# Design review: a minibinder for a bacterial JAB domain-containing protein

Target, a JAB domain-containing protein from bacteria: MFIISENIYEQLIQDGKKALPREAVGLIFGRKEGTSEITESYVAAENISSSQSSFEFDKKFFETAIASAGSSLIALFHTHPNDLPIPSRKDIDGIGDWTHLKHLILSFYGEPKLKVWGIFNSQIVPEPWRIAK

Starting binder: SKKFEEIVEFLKKLLEFLQEKAEELGDPLFSKLVSKFREIFEELKKNELDEISFENLLDVLYYIAEKFPNDELYWFIDKFEYLKNQ

A model of the two together, with the target as the first chain:
């Protein structure tokens, strides 16, 4: 279960809206408790893509974040301004070797809707999530 | 409420079916998805059928049906949709 604090959920919505019509991107830090992951902080990242329909991290930024955070980096976040909160082919191809991270996708197609995705046996699978109170 | 208890009892039967199929199949992905279904079922009971937990459950259930086609599972899904809309 991926557990998102109310404050972080609101930050994701606000950052996603602020970036429109472009994709917002960011990093989510937290801890593991059994089979659950609990969010503790969110850091917005620069989307260096030239396209409104894609996102890209600065590679050095991402590598530095992983090196300094270790296992406390638990998820990647990005938005779909005009598409469902489902990984695109580009999203799947961009995962590379980071199969241990969860992927949060927030859609603005209609009402804002968040989905969480994990990877199991090289397949994208839905990850149950909730807002912590 | 009586509606809450009906849905919980139905989902308990569906979980039992999925657990039985997980033992028969021995598939690691199927077993993982059934474990996720169980987690969501516990959240639904705890939070009295909250909307986010229902959406989580439908996402996992439809993903199972897509990856592992089964006529009994389709029957459970149709019945669940009926109960949900009452």
């Amino acid at each position: 279960m991926f557990i998102i604090s109310e404050n972080i959920y609101e930050q994701l919505i606000q950052d996603g809206k602020k970036a429109l019509p472009r994709e917002a991107v960011g990093l989510i830090f937290g801890r593991k408790e059994g089979t659950s992951e609990i969010t503790e902080s969110y850091v917005a990242a620069e989307n260096i893509s030239s396209s409104q329909s894609s996102f890209e991290f600065d590679k050095k930024f991402f590598e530095t974040a992983i090196a300094s955070a270790g296992s406390s980096l638990i998820a990647l976040f990005h938005t779909h301004p005009n598409d469902l909160p489902i990984p695109s082919r580009k999203d799947i191809d961009g995962i590379g070797d980071w199969t241990h991270l969860k992927h949060l996708i927030l859609s603005f197609y209609g009402e804002p809707k968040l989905k969480v995705w994990g990877i199991f046996n090289s397949q994208i699978v839905p990850e149950p999530w909730r807002i912590a109170k | 409420s009586k509606k809450f208890e009906e849905i919980v009892e139905f989902l308990k039967k569906l979980l039992e079916f999925l657990q039985e199929k997980a033992e028969e199949l021995g598939d690691p992905l199927f077993s993982k998805l059934v474990s996720k279904f169980r987690e969501i079922f516990e959240e639904l009971k705890k939070n009295e059928l909250d909307e986010i937990s229902f959406e989580n459950l439908l996402d996992v259930l439809y993903y199972i049906a897509e990856k592992f086609p089964n006529d009994e599972l389709y029957w459970f899904i149709d019945k669940f949709e009926y109960l949900k809309n009452q």

All structures and binding effects described here were predicted by computation, and none was measured in a laboratory.

## Along the target's C-terminal stretch

When the binder took on I52Q, the predicted result was an improvement in binding over the starting design. On helix 3, isoleucine had rested against target W129 and I131. Glutamine lay against W129 and R130 and hydrogen-bonded to the W129 backbone, suggesting that this strand offered a polar partner that isoleucine could not use. This variant became the running best.

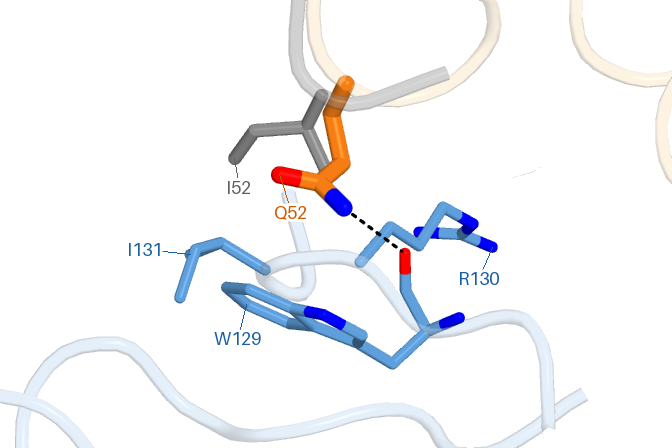
I52Q beside target W129, R130 and I131, with the old side chain gray, the new one orange and target residues blue. The close-ups each come from a single predicted structure, whose polar contacts are dashed; the description keeps to bonds found in a majority of the models.

Following Y63F, the target was predicted to be bound about as well as by the running best. Phenylalanine at this helix 3 position kept tyrosine's packing against target I124, V125 and P126 but lost the hydrogen bond to the I124 backbone. The hydroxyl apparently added little, and Y63 stayed.

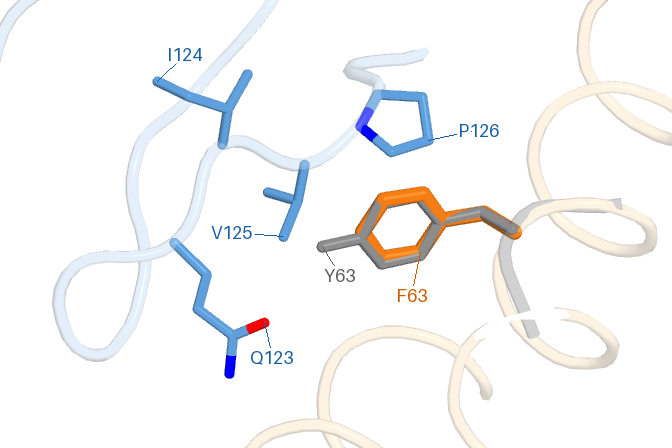
Y63F with target Q123, I124, V125 and P126.

With N47E, the computed affinity rose. Neither side chain at this binder loop position made steady contact with the target, and binder E43 lost its contact with target M1, so the contacts did not explain the gain. The running best now carried N47E/I52Q.

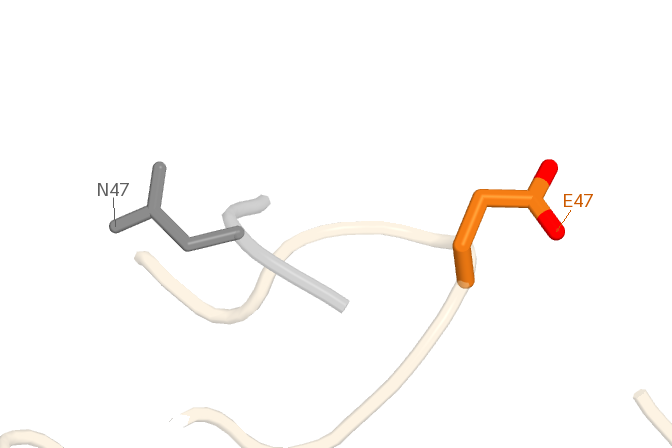
N47E, with the old binder laid onto the new pose and no target residue close enough to be drawn.

Introducing Q52V brought a large predicted loss of binding. Valine touched only target R130, giving up glutamine's packing and backbone hydrogen bond at W129. Binder L29, E55 and Y63 also lost contacts. A short, branched side chain probably lacked the reach to engage W129.

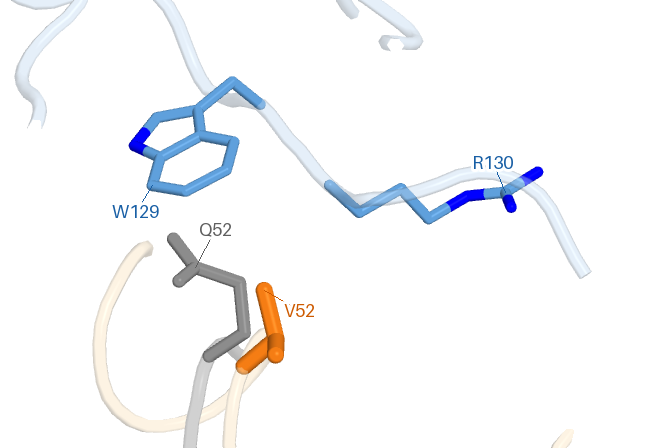
Q52V with target W129 and R130.

## Around target M1 and P128

After E39T, the target was predicted to be bound worse than by the running best. Glutamate on helix 2 had hydrogen-bonded to target T35 and the backbone of M1, whereas threonine made no steady contact. Those bonds seemed to outweigh the cost of placing a negative charge near target E127.

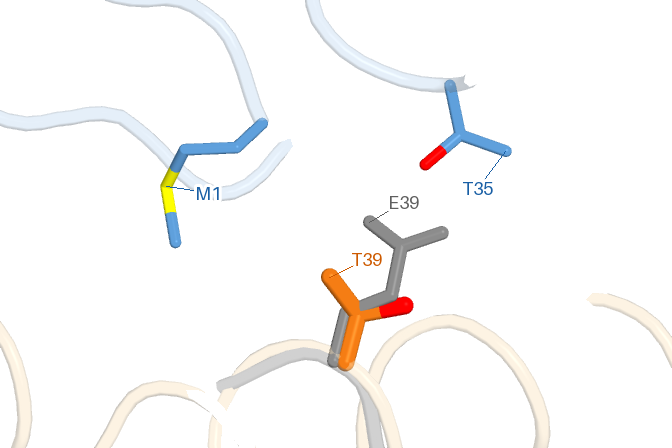
E39T with target M1 and T35.

With N56T, the modelled affinity fell sharply. Like asparagine, threonine on helix 3 sat against target P128 and hydrogen-bonded to the W129 backbone, so its own contacts did not explain the drop. Elsewhere, binder L29 left target F120, and binder E39 and Q52 lost their hydrogen bonds to T35 and W129. Threonine may have needed a shifted pose to make its bond.

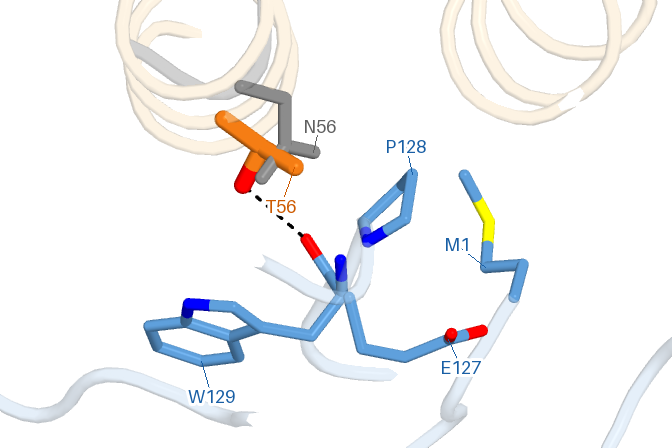
N56T with target M1, E127, P128 and W129.

When the binder took on I40A, predicted binding was essentially unchanged. Alanine on helix 2 still touched target P128, and binder L33, K36 and E43 gained contacts. The contacts lost elsewhere were the same as with N56T, so those losses alone could not account for that variant's decline. I40 was kept, although its bulk appeared dispensable.

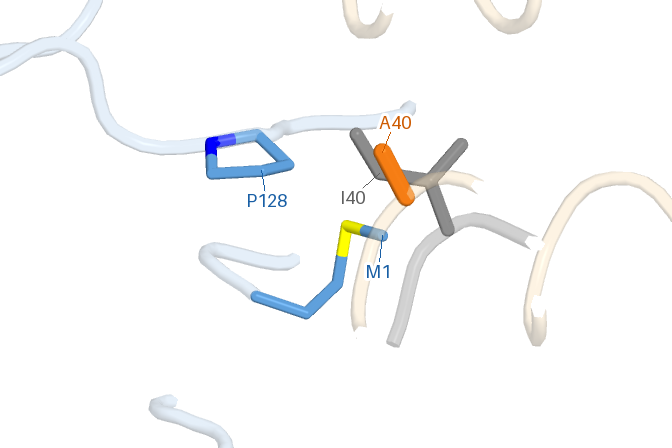
I40A with target M1 and P128.

## Helix 2 against target F120 to P128

Following L29Q, the target was predicted to be bound far worse than by the running best. Leucine had lain against target F120. Glutamine instead touched Q123 and hydrogen-bonded to the I124 backbone, while binder E47 gained a salt bridge to target K133 and binder Y63 reached target W117. These additions apparently could not make up for replacing a hydrophobic side chain beside an aromatic ring.

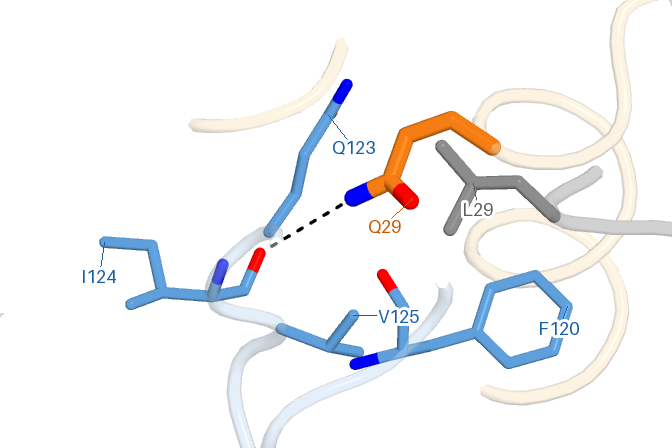
L29Q with target F120, Q123, I124 and V125.

With K36R, the computed affinity dropped steeply. Arginine preserved lysine's salt bridge to target E127 and its contact with P128. Binder L33 gained target V125, but binder L29, E39 and Y63 lost contacts with F120, T35 and I124, respectively. The larger guanidinium group may have disturbed the fit, though its own contacts gave no sign of a problem.

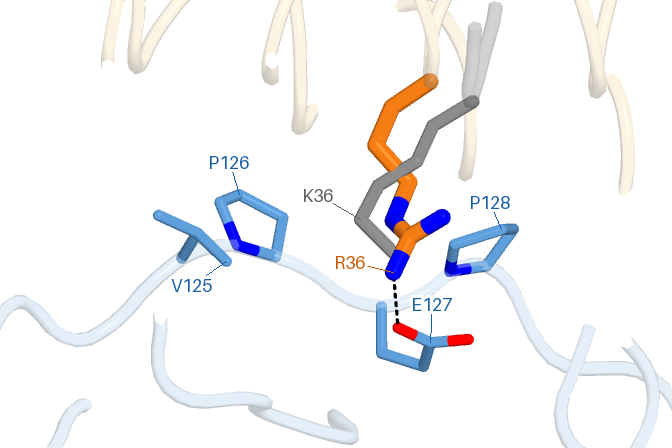
K36R with target V125, P126, E127 and P128.

## Beside target W129 and R130

Introducing K45T/Q52H together brought a large predicted loss of binding. In the binder's loop, K45 had only grazed target K133, and threonine made no steady contact. Histidine reproduced glutamine's packing against target W129 and R130 and its backbone hydrogen bond. The contacts left the loss unexplained, and neither mutation could be blamed alone.

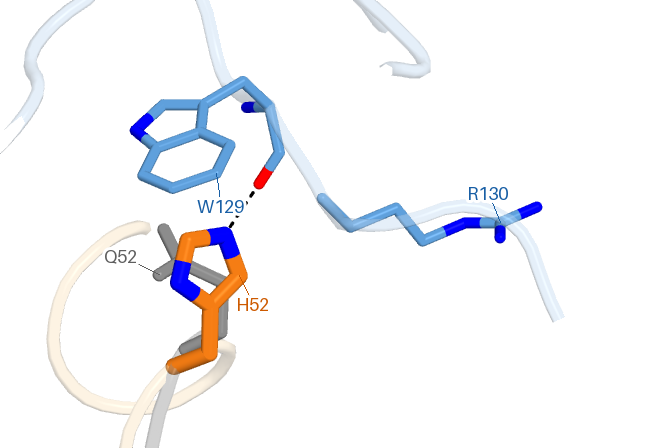
Q52H with target W129 and R130.

After N56L, the target was predicted to be bound much worse than by the running best. Leucine leaned on target W129 but gave up asparagine's backbone hydrogen bond and its contact with P128. Binder E39 also lost its bond to target T35, and binder E55 its salt bridge to target K113. Together with N56T, this suggested that the site needed asparagine's shape as well as its polarity.

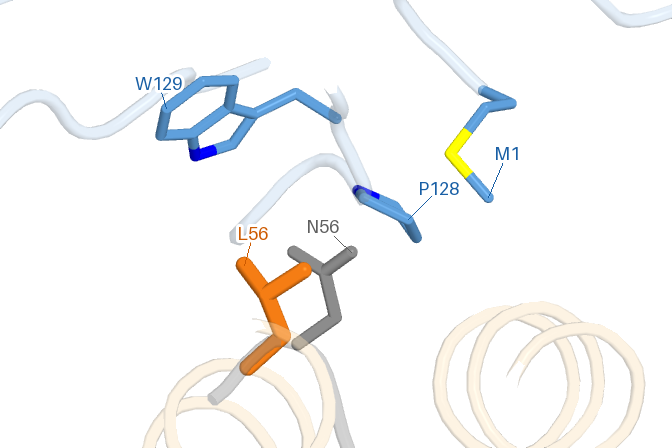
N56L with target M1, P128 and W129.

With E43Q, the modelled affinity fell. Glutamine on helix 2 touched target M1 and R130 but could not keep glutamate's salt bridge to R130. Binder Q52 also lost its contact with R130 and its hydrogen bond to W129. Since the two side chains are similar in size, the missing charge was the likely cause.

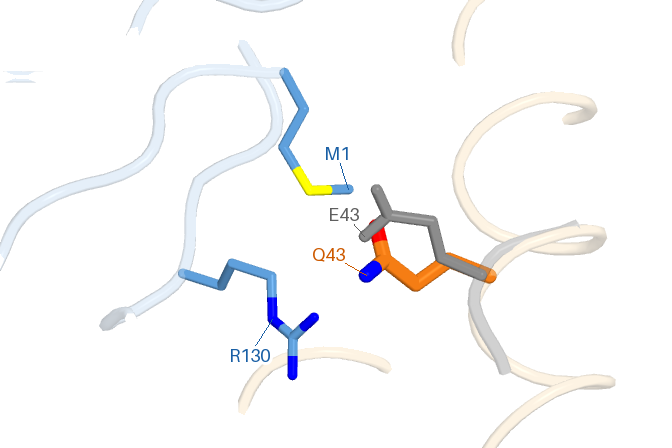
E43Q with target M1 and R130.

When the binder took on K32H/E43D, the predicted result was improved binding. Histidine on helix 2 rested against target F120, as lysine had. Aspartate kept the R130 salt bridge and added packing against M1 and R130, while binder K36 gained packing against target E127. The shorter acid may have allowed a closer fit, but no variant separated the two mutations. Both joined N47E/I52Q in the running best.

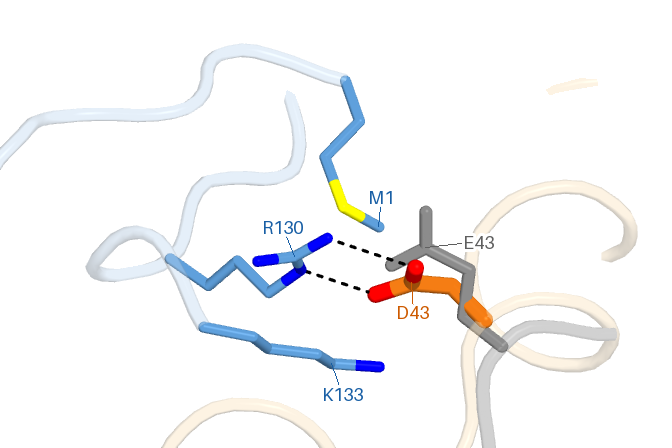
E43D with target M1, R130 and K133.

## The edges of the interface

Following E55V, the target was predicted to be bound about as well as by the running best. Valine on helix 3 gave up the salt bridge to target K113 and only brushed K115. That ion pair seemed to contribute little, as is common for those exposed to water. E55 stayed.

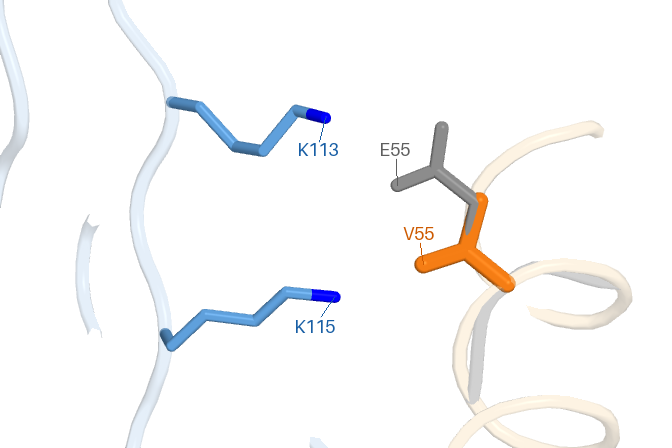
E55V with target K113 and K115.

With Y63M, the computed affinity stayed about where it was. Methionine kept the packing against target V125 and P126 but lost all contact with I124, while binder D59 gained contact with P126. As with Y63F, nonpolar contact with V125 and P126 appeared sufficient. Y63 was retained.

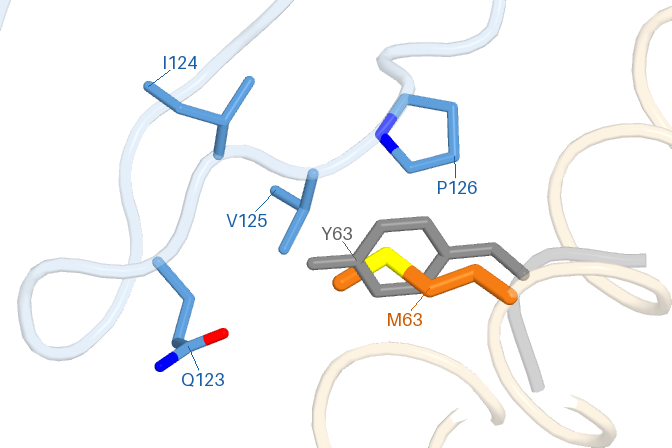
Y63M with target Q123, I124, V125 and P126.

Introducing E39R brought a predicted loss of binding. Arginine lay against target T35, hydrogen-bonded to it and removed the like-charge pairing with E127, but lost the bond to the M1 backbone. Binder L29, K36 and D43 also lost packing contacts. Threonine had likewise lost the M1 bond, pointing to it as a likely reason to prefer glutamate.

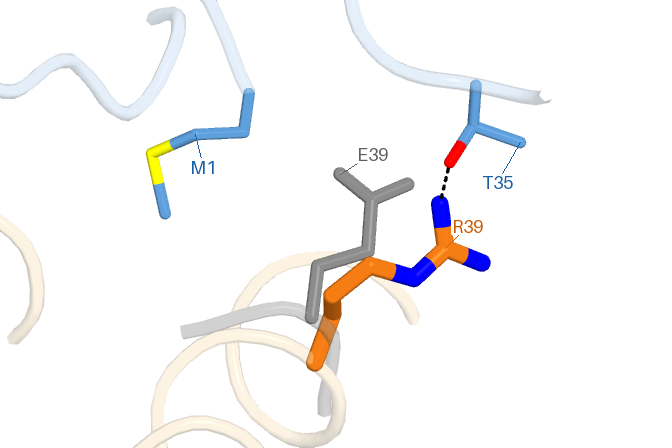
E39R with target M1 and T35.

## What this target wants from a binder

The best design overall carried K32H/E43D/N47E/I52Q. It was predicted to bind far better than the starting design, with a confidently modelled interface.

Its sequence: SKKFEEIVEFLKKLLEFLQEKAEELGDPLFSHLVSKFREIFEDLKKEELDEQSFENLLDVLYYIAEKFPNDELYWFIDKFEYLKNQ

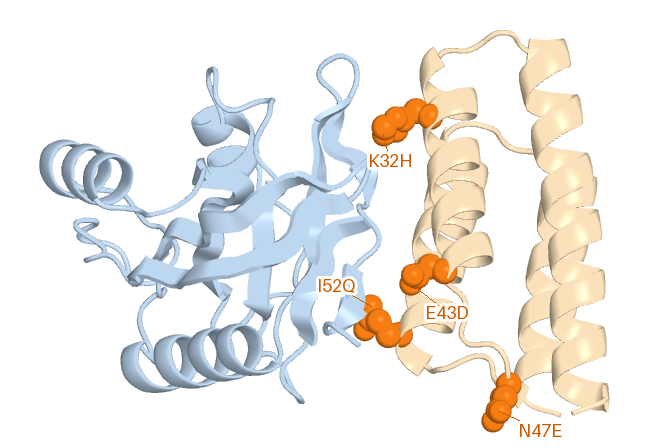
The whole final complex, with the target pale blue, the binder pale orange and side chains that differ from the start as orange spheres.

The predictions favored binder helices 2 and 3 lying along the target from F120 to R130. On helix 3, they favored the amides Q52 and N56, which hydrogen-bonded to the target's W129 backbone. On helix 2, they favored hydrophobic L29 against target F120, lysine at 36 against E127, glutamate at 39 reaching M1 and T35, and an acid at 43 facing R130. H32 and D43 were supported only as a pair, and loop residue E47 helped for no evident reason.

Binder positions 40, 55 and 63 looked more tolerant, accepting alanine, valine, and phenylalanine or methionine, respectively. The predictions argued against glutamine at 29 or 43, arginine at 36, threonine or arginine at 39, valine at 52, threonine or leucine at 56, and the K45T/Q52H pair. Even substitutions that kept the same local contacts could greatly weaken predicted binding, so shape appeared to matter as much as charge or hydrogen bonding.